Student: The target is a YlxR domain-containing protein from Microbacteriaceae: MEPVRTCVGCRSRAPRSSLLRVVAQDSELVVDPSATRPGRGAWLHPVEECLELALKRRAFGRALRVEGTLDTATIRSQFIRTG

The starting nanobody is: QVQLVESGGGLVQAGGSLRLSCAASGSTSSIKTMGWYRQAPGKQRELVAAIIKGRIHVYGDFVKGRFTISRGNAKNTVYLQMNSLSVEDTAVYYCAADRRLNVGSDPDYWGQGTQVTVSS

Predicted complex (target, then binder):
């Protein structure tokens, strides 16, 4: 049985192999595509809709157990077309 | 710039199988996502399958386990193994590549497309 995780954006369950891992590094949200970085992680469908839901609901801070403001510039650039 | 070349399309009977290939060339080091979209006449283009950074495999709901996306031994090559094909799978299949870590409706690069026709 493949592990299942809950997407922090849409709150739906999905196979871990279909989700991106997101971690906090130096108060910044970073995608961990290989799922190998140490520390607590949050799981997210790799679609813009789920990222925007998670950011709007401030779900990453709760899921990652990080107090204070998390910088979202990097994770947004990894998902959203700039330009 | 990145160029994507698809191959493997054609005519196949319902219940049959096809294997599509896509090779990327050019400035490929920044590519994070490769995959397949399809468009049938009169319909919107839809995601079939994608691989993100070699680990994350995403499939459209209609796939229902019939298709498998994989990476080849060759650098920047992806395959789509399509089994149990039905008439509803008839469409132009496009390889796509993206520098982002998501599967969206507007990937950065597209191939020219390869026709898949399933006859009953």
């Amino acid at each position: 049985m493949e592990p299942v995780r809950t997407c922090v954006g849409c709150r739906s369950r999905a196979p871990r192999s279909s989700l991106l891992r997101v971690v906090a590094q130096d108060s910044e949200l970073v995608v961990d595509p290989s799922a190998t970085r140490p520390g607590r992680g949050a799981w997210l469908h790799p679609v813009e809709e789920c990222l925007e839901l998670a950011l709007k609901r401030r779900a990453f801070g709760r899921a990652l157990r990080v107090e204070g403001t998390l910088d979202t510039a990097t994770i947004r650039s990894q998902f959203i077309r700039t330009g | 710039q990145v160029q994507l070349v698809e191959s493997g399309g054609g005519l196949v009977q319902a219940g049959g199988s096809l294997r599509l290939s896509c090779a990327a060339s050019g400035s490929t080091s920044s590519i994070k996502t490769m995959g397949w979209y399809r468009q049938a006449p009169g319909k919107q283009r839809e995601l079939v399958a994608a691989i993100i950074k070699g680990r994350i495999h995403v499939y459209g709901d209609f796939v229902k386990g019939r298709f498998t996306i994989s990476r080849g031994n060759a650098k920047n090559t992806v395959y789509l193994q399509m089994n149990s094909l039905s008439v509803e799978d008839t469409a132009v299949y496009y390889c796509a590549a993206d520098r982002r870590l998501n599967v969206g409706s507007d990937p950065d690069y597209w191939g020219q497309g390869t026709q898949v026709t399933v006859s009953s």

How does it sit?

Tutor: Every structure and binding outcome here is predicted, not measured. With each chain numbered sequentially, the binder's CDR2 lies against target S17 to L20, P33, S34 and P46. Its CDR3 reaches target V31, P33, P46 and Q78 to R81, with binder D106 and D108 forming salt bridges to R81.

Student: Does R to M at position 55, with I to Y at position 56, strengthen predicted binding?

Tutor: No, it weakens. Originally, binder R55 hydrogen-bonds to the backbone of target L19 and P33, while I56 rests against target S18, L19 and L20. Methionine cannot make those bonds, but the variant has no reliable placement, and neither substitution is isolated.

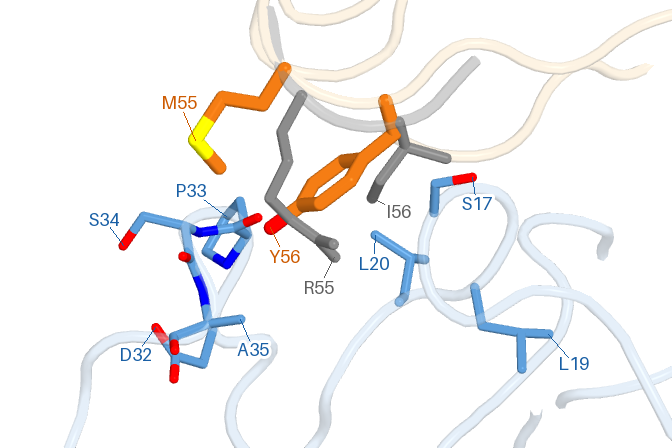
Positions 55 (R to M) and 56 (I to Y) are overlaid near target L19, L20 and P33, with old side chains gray, new ones orange and target residues blue. Dashes in these pictures mark polar contacts in a single prediction; the discussion ignores those that don't recur across predictions.

Student: Say whether I to V at position 56 raises predicted binding.

Tutor: It does, making this the best design so far. Valine keeps the contacts with target S18, L19 and L20, and binder R55 now also reaches target A35. The smaller side chain may let CDR2 settle more comfortably.

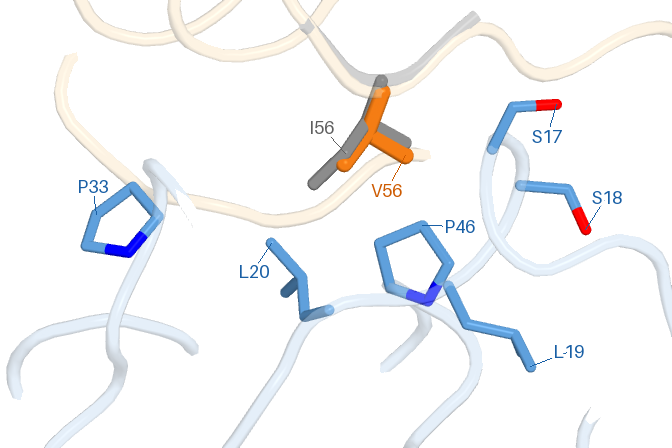
I to V at position 56 is shown beside target S18, L19 and L20.

Student: Is P to W at position 107 expected to weaken binding?

Tutor: No, comparable binding is predicted, and proline stays. Its backbone hydrogen-bonds to target R81, whereas tryptophan only grazes that residue, so the large ring seems to add little to CDR3.

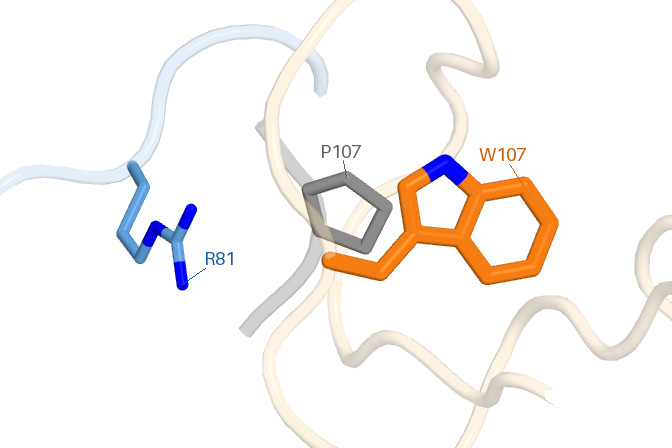
P to W at position 107 appears with target R81.

Student: Does R to K at position 100, with L to T at position 101, bring stronger modelled binding?

Tutor: No, it weakens greatly. Binder R100 lies along target Q78 to R81, and L101 against target V31, P33 and Q78. The variant docks differently, with both positions moving toward target S17. Polar threonine may suit the greasy V31 and P33 patch poorly.

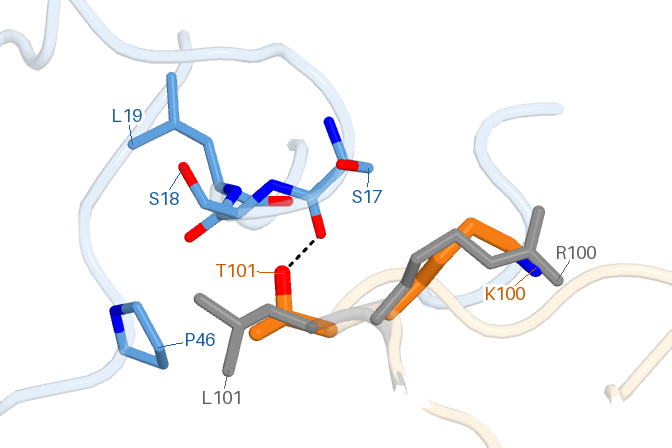
Positions 100 (R to K) and 101 (L to T) are overlaid near target S17, S18 and L19.

Student: Say whether T to I at position 28, with R to N at position 100, raises expected binding.

Tutor: It doesn't; it lowers it sharply. Position 28, in CDR1, makes no lasting contact either way. The pose changes, and N100 meets target S17 instead of Q78 to R81. Asparagine may be too short to span that stretch.

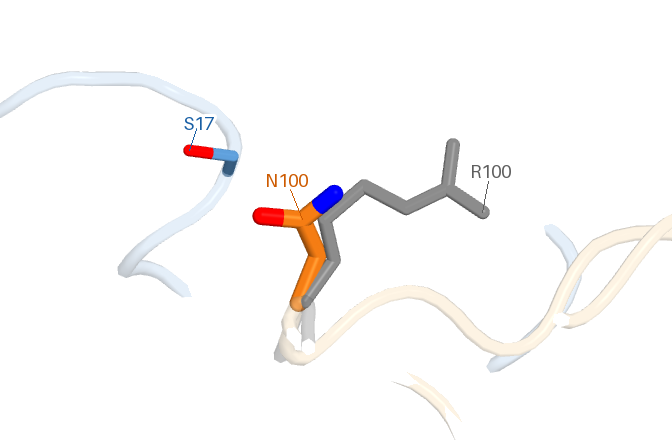
R to N at position 100 is overlaid beside target S17.

Student: Would R to I at position 55, with V to I at position 56, be expected to weaken binding?

Tutor: Yes, much weaker binding is predicted, with no dependable pose. Isoleucine at 55 cannot reproduce arginine's hydrogen bonds to the target backbone, and at 56 it undoes a favorable substitution.

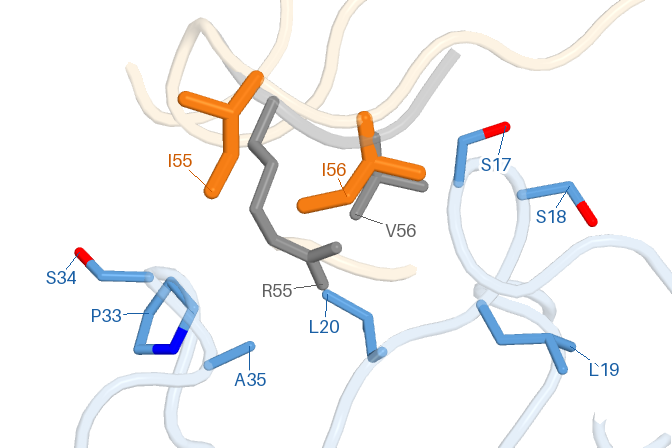
Positions 55 (R to I) and 56 (V to I) are overlaid near target L19, L20 and P33.

Student: Does R to K at position 100, with L to Y at position 101, strengthen predicted binding?

Tutor: Yes, and both carry forward. K100 still covers target Q78 to R81 and adds a hydrogen bond to the S77 backbone. Y101 keeps leucine's contacts and adds target L20 and F79. Binder I52 also gains target L20, and N102 gains target V47 and E48. Fuller hydrophobic packing may help, though neither substitution earns sole credit.

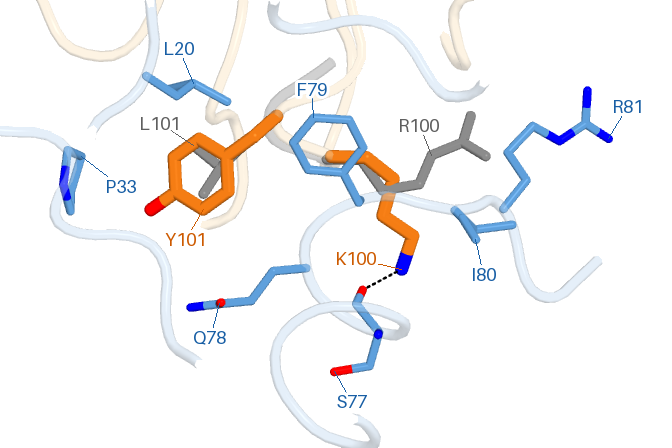
Positions 100 (R to K) and 101 (L to Y) appear with target L20, P33 and S77 to R81.

Student: Say whether R to Y at position 55, with N to M at position 102, raises computed binding.

Tutor: It doesn't; it falls steeply. Y55 still touches target P33 and S34, and M102 target V47, E48 and F79, but both positions lose their hydrogen bonds to the target backbone. A new salt bridge from binder D98 to target R81 apparently cannot compensate.

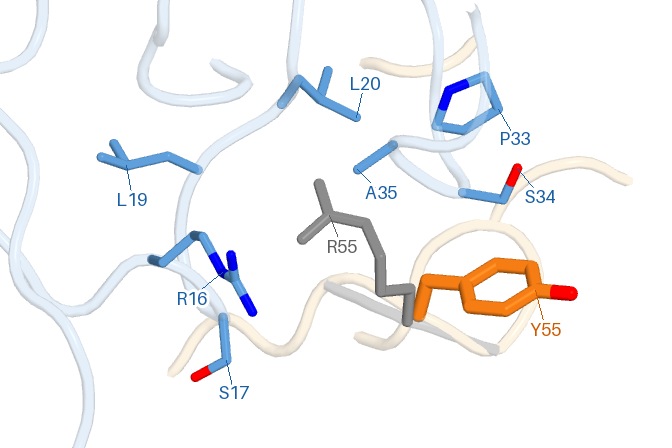
R to Y at position 55 is shown near target L19, P33 and S34.

Student: Is the variant with R to G at position 55 and N to A at position 102 expected to bind less well?

Tutor: No, similar binding is expected, and neither substitution is kept. G55 loses arginine's bonds and merely brushes target S17, while A102 touches target V47 and bonds backbone to backbone with F79. The contacts don't readily explain why losing arginine costs so little here.

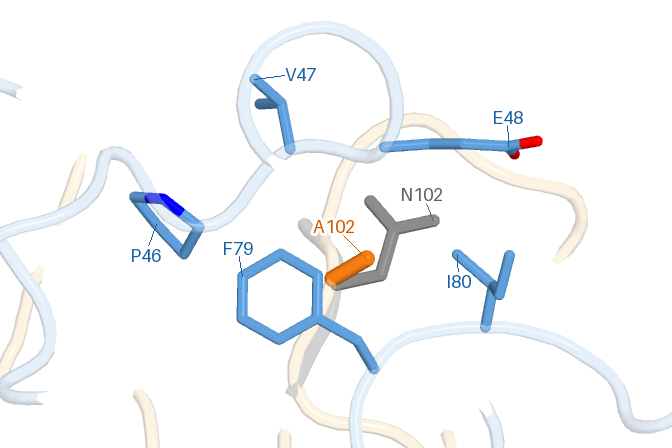
N to A at position 102 appears with target V47, E48 and F79.

Student: Does Y to L at position 101 bring stronger predicted binding?

Tutor: No, it weakens greatly. Leucine leaves tyrosine's site around target L20, V31 and F79 for S18 and P46, and binder N102 and V103 lose contacts too. Since leucine occupies that site in earlier designs with R100, its fit probably depends on its neighbor.

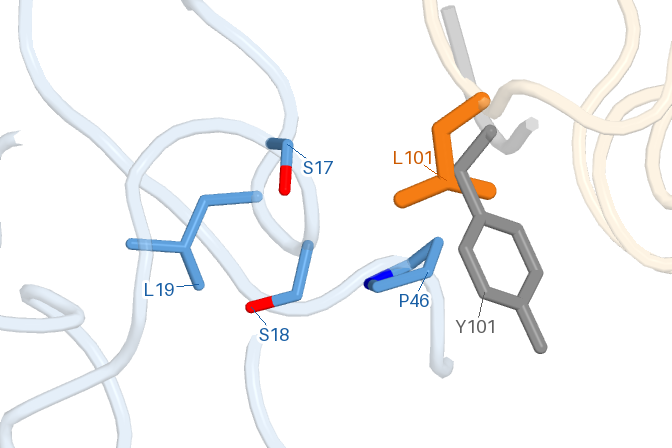
Y to L at position 101 is overlaid near target S18 and P46.

Student: Say whether D to P at position 106 raises modelled binding.

Tutor: It doesn't; it drops a long way, and the placement becomes uncertain. Proline removes the charge that pairs with target R81 and restricts the CDR3 backbone. Either could be responsible.

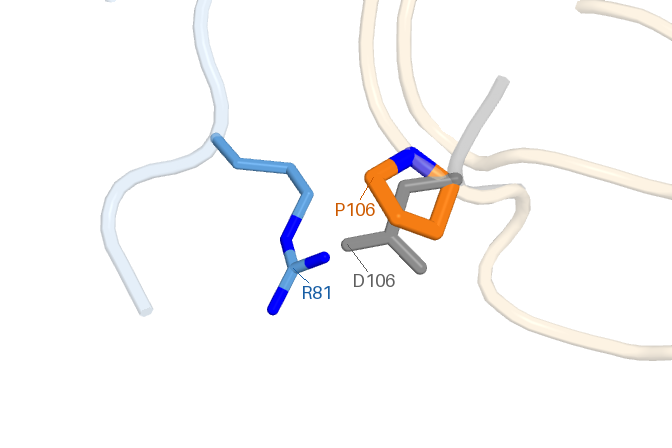
D to P at position 106 is overlaid beside target R81.

Student: Would V to A at position 56, with K to N at position 100, be expected to weaken binding?

Tutor: Yes, far weaker binding is predicted. A56 only skims target S17 and L19, and N100 retains just F79 from the target's S77 to R81 stretch. Binder R55 also loses both bonds to the target backbone. Both replacements seem too short.

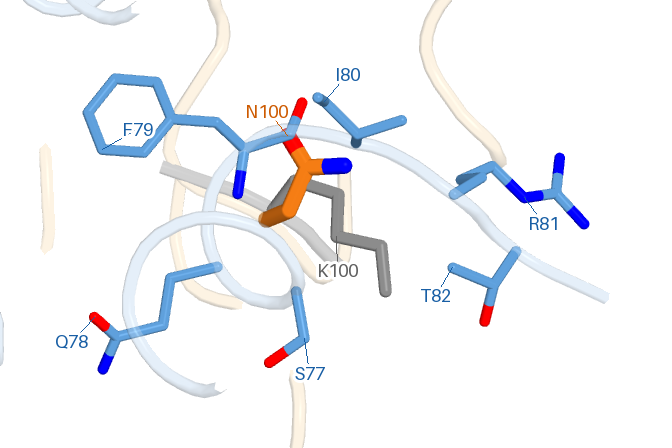
K to N at position 100 is shown with target S77 to T82.

Student: Does K to L at position 100, with Y to R at position 101, strengthen expected binding?

Tutor: No, it weakens severely, and no trustworthy pose emerges. Leucine cannot make lysine's bond to target S77, and arginine would bring charge to hydrophobic target L20, V31 and F79. Both are plausible causes.

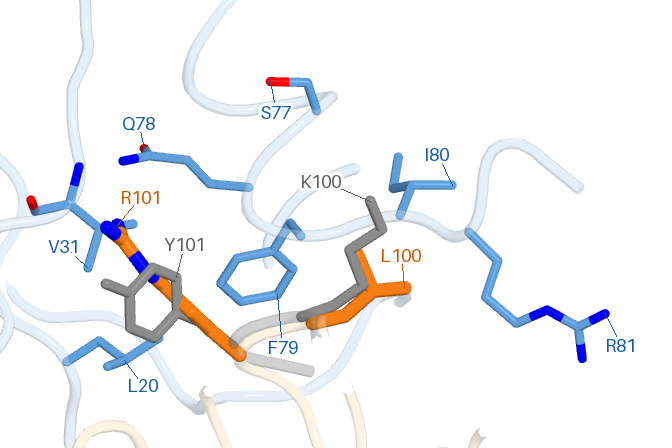
Positions 100 (K to L) and 101 (Y to R) are overlaid near target L20, V31 and S77 to R81.

Student: Say whether R to I at position 55 alone raises predicted binding.

Tutor: It doesn't; it lowers it greatly, leaving no settled pose. Lost bonds to target L19 and P33 may contribute, but the glycine variant lacks them too, so isoleucine's branched, nonpolar bulk is probably also unwelcome.

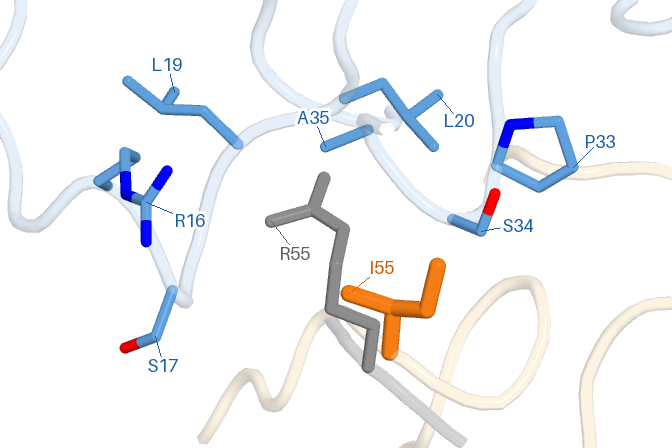
R to I at position 55 is overlaid near target L19, P33 and S34.

Student: Is the variant with K to G at position 53 and Y to V at position 101 expected to bind less well?

Tutor: No, better binding is predicted, and this becomes the best design so far. Binder K53 leans on target P33, which glycine hardly meets. V101 gives up P33 but keeps target L20, V31, F79 and the backbone bond with Q78. Binder R55 gains a bond to the target R16 backbone. Less bulk may let both loops seat better, though the two effects cannot be separated.

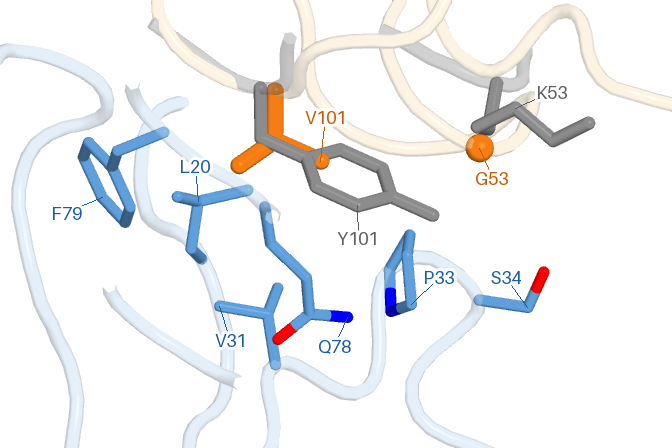
Positions 53 (K to G) and 101 (Y to V) appear with target L20, V31, P33 and F79.

Student: Does R to F at position 55, with D to L at position 106, bring stronger computed binding?

Tutor: No, it weakens greatly. The binder repositions, and F55 lands by target V47, E48 and F79 to R81, abandoning arginine's bonds to R16, L19 and P33. Position 106 has no stable contact before or after, which suggests, without proving, that position 55 is responsible.

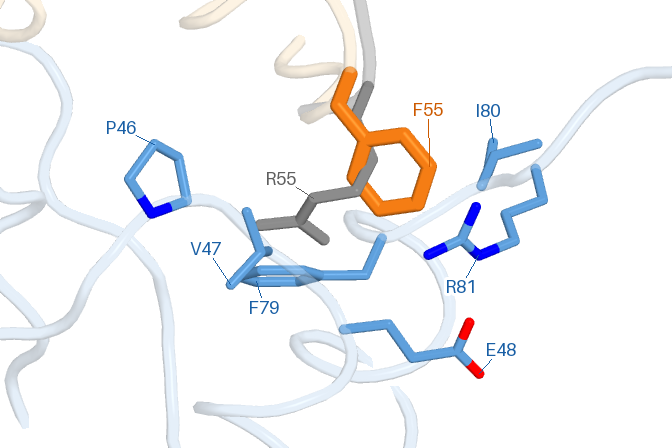
R to F at position 55 is overlaid near target V47, E48 and F79 to R81.

Student: Which design ranks best overall?

Tutor: The one combining G53, V56, K100 and V101, predicted to bind far better than the start: QVQLVESGGGLVQAGGSLRLSCAASGSTSSIKTMGWYRQAPGKQRELVAAIIGGRVHVYGDFVKGRFTISRGNAKNTVYLQMNSLSVEDTAVYYCAADRKVNVGSDPDYWGQGTQVTVSS

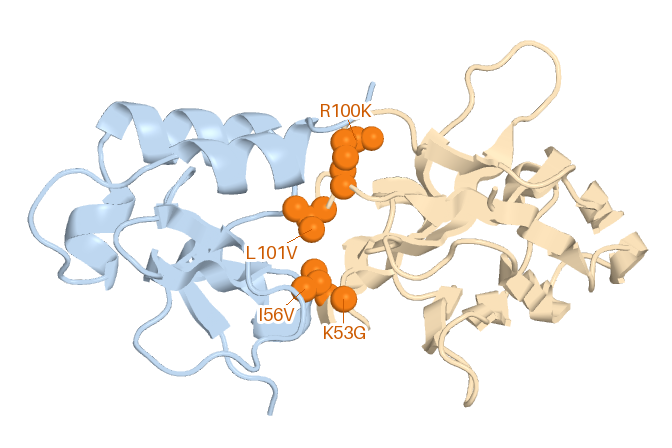
The final complex shows the target in pale blue, the binder in pale orange and the substituted side chains as orange spheres.

Student: What does this target want from a binder?

Tutor: The predictions favor hydrogen bonds to its backbone around snug hydrophobic packing. In CDR2, that means arginine at 55 reaching target R16, L19 and P33, and valine at 56 against target S18 to L20. In CDR3, they favor a long, positive side chain at 100 along target F79 to R81, and a hydrophobic one at 101 against target L20, V31 and F79: tyrosine or, better still, valine paired with glycine at 53. Binder H57, N102 and V103 add bonds to the backbone of target S17, F79 and P46, respectively.

They disfavor bulky nonpolar or aromatic residues at 55, leucine at 101 beside K100, and proline at 106. Alanine at 56, asparagine or leucine at 100, and threonine or arginine at 101 also look risky, though that evidence comes only from paired substitutions.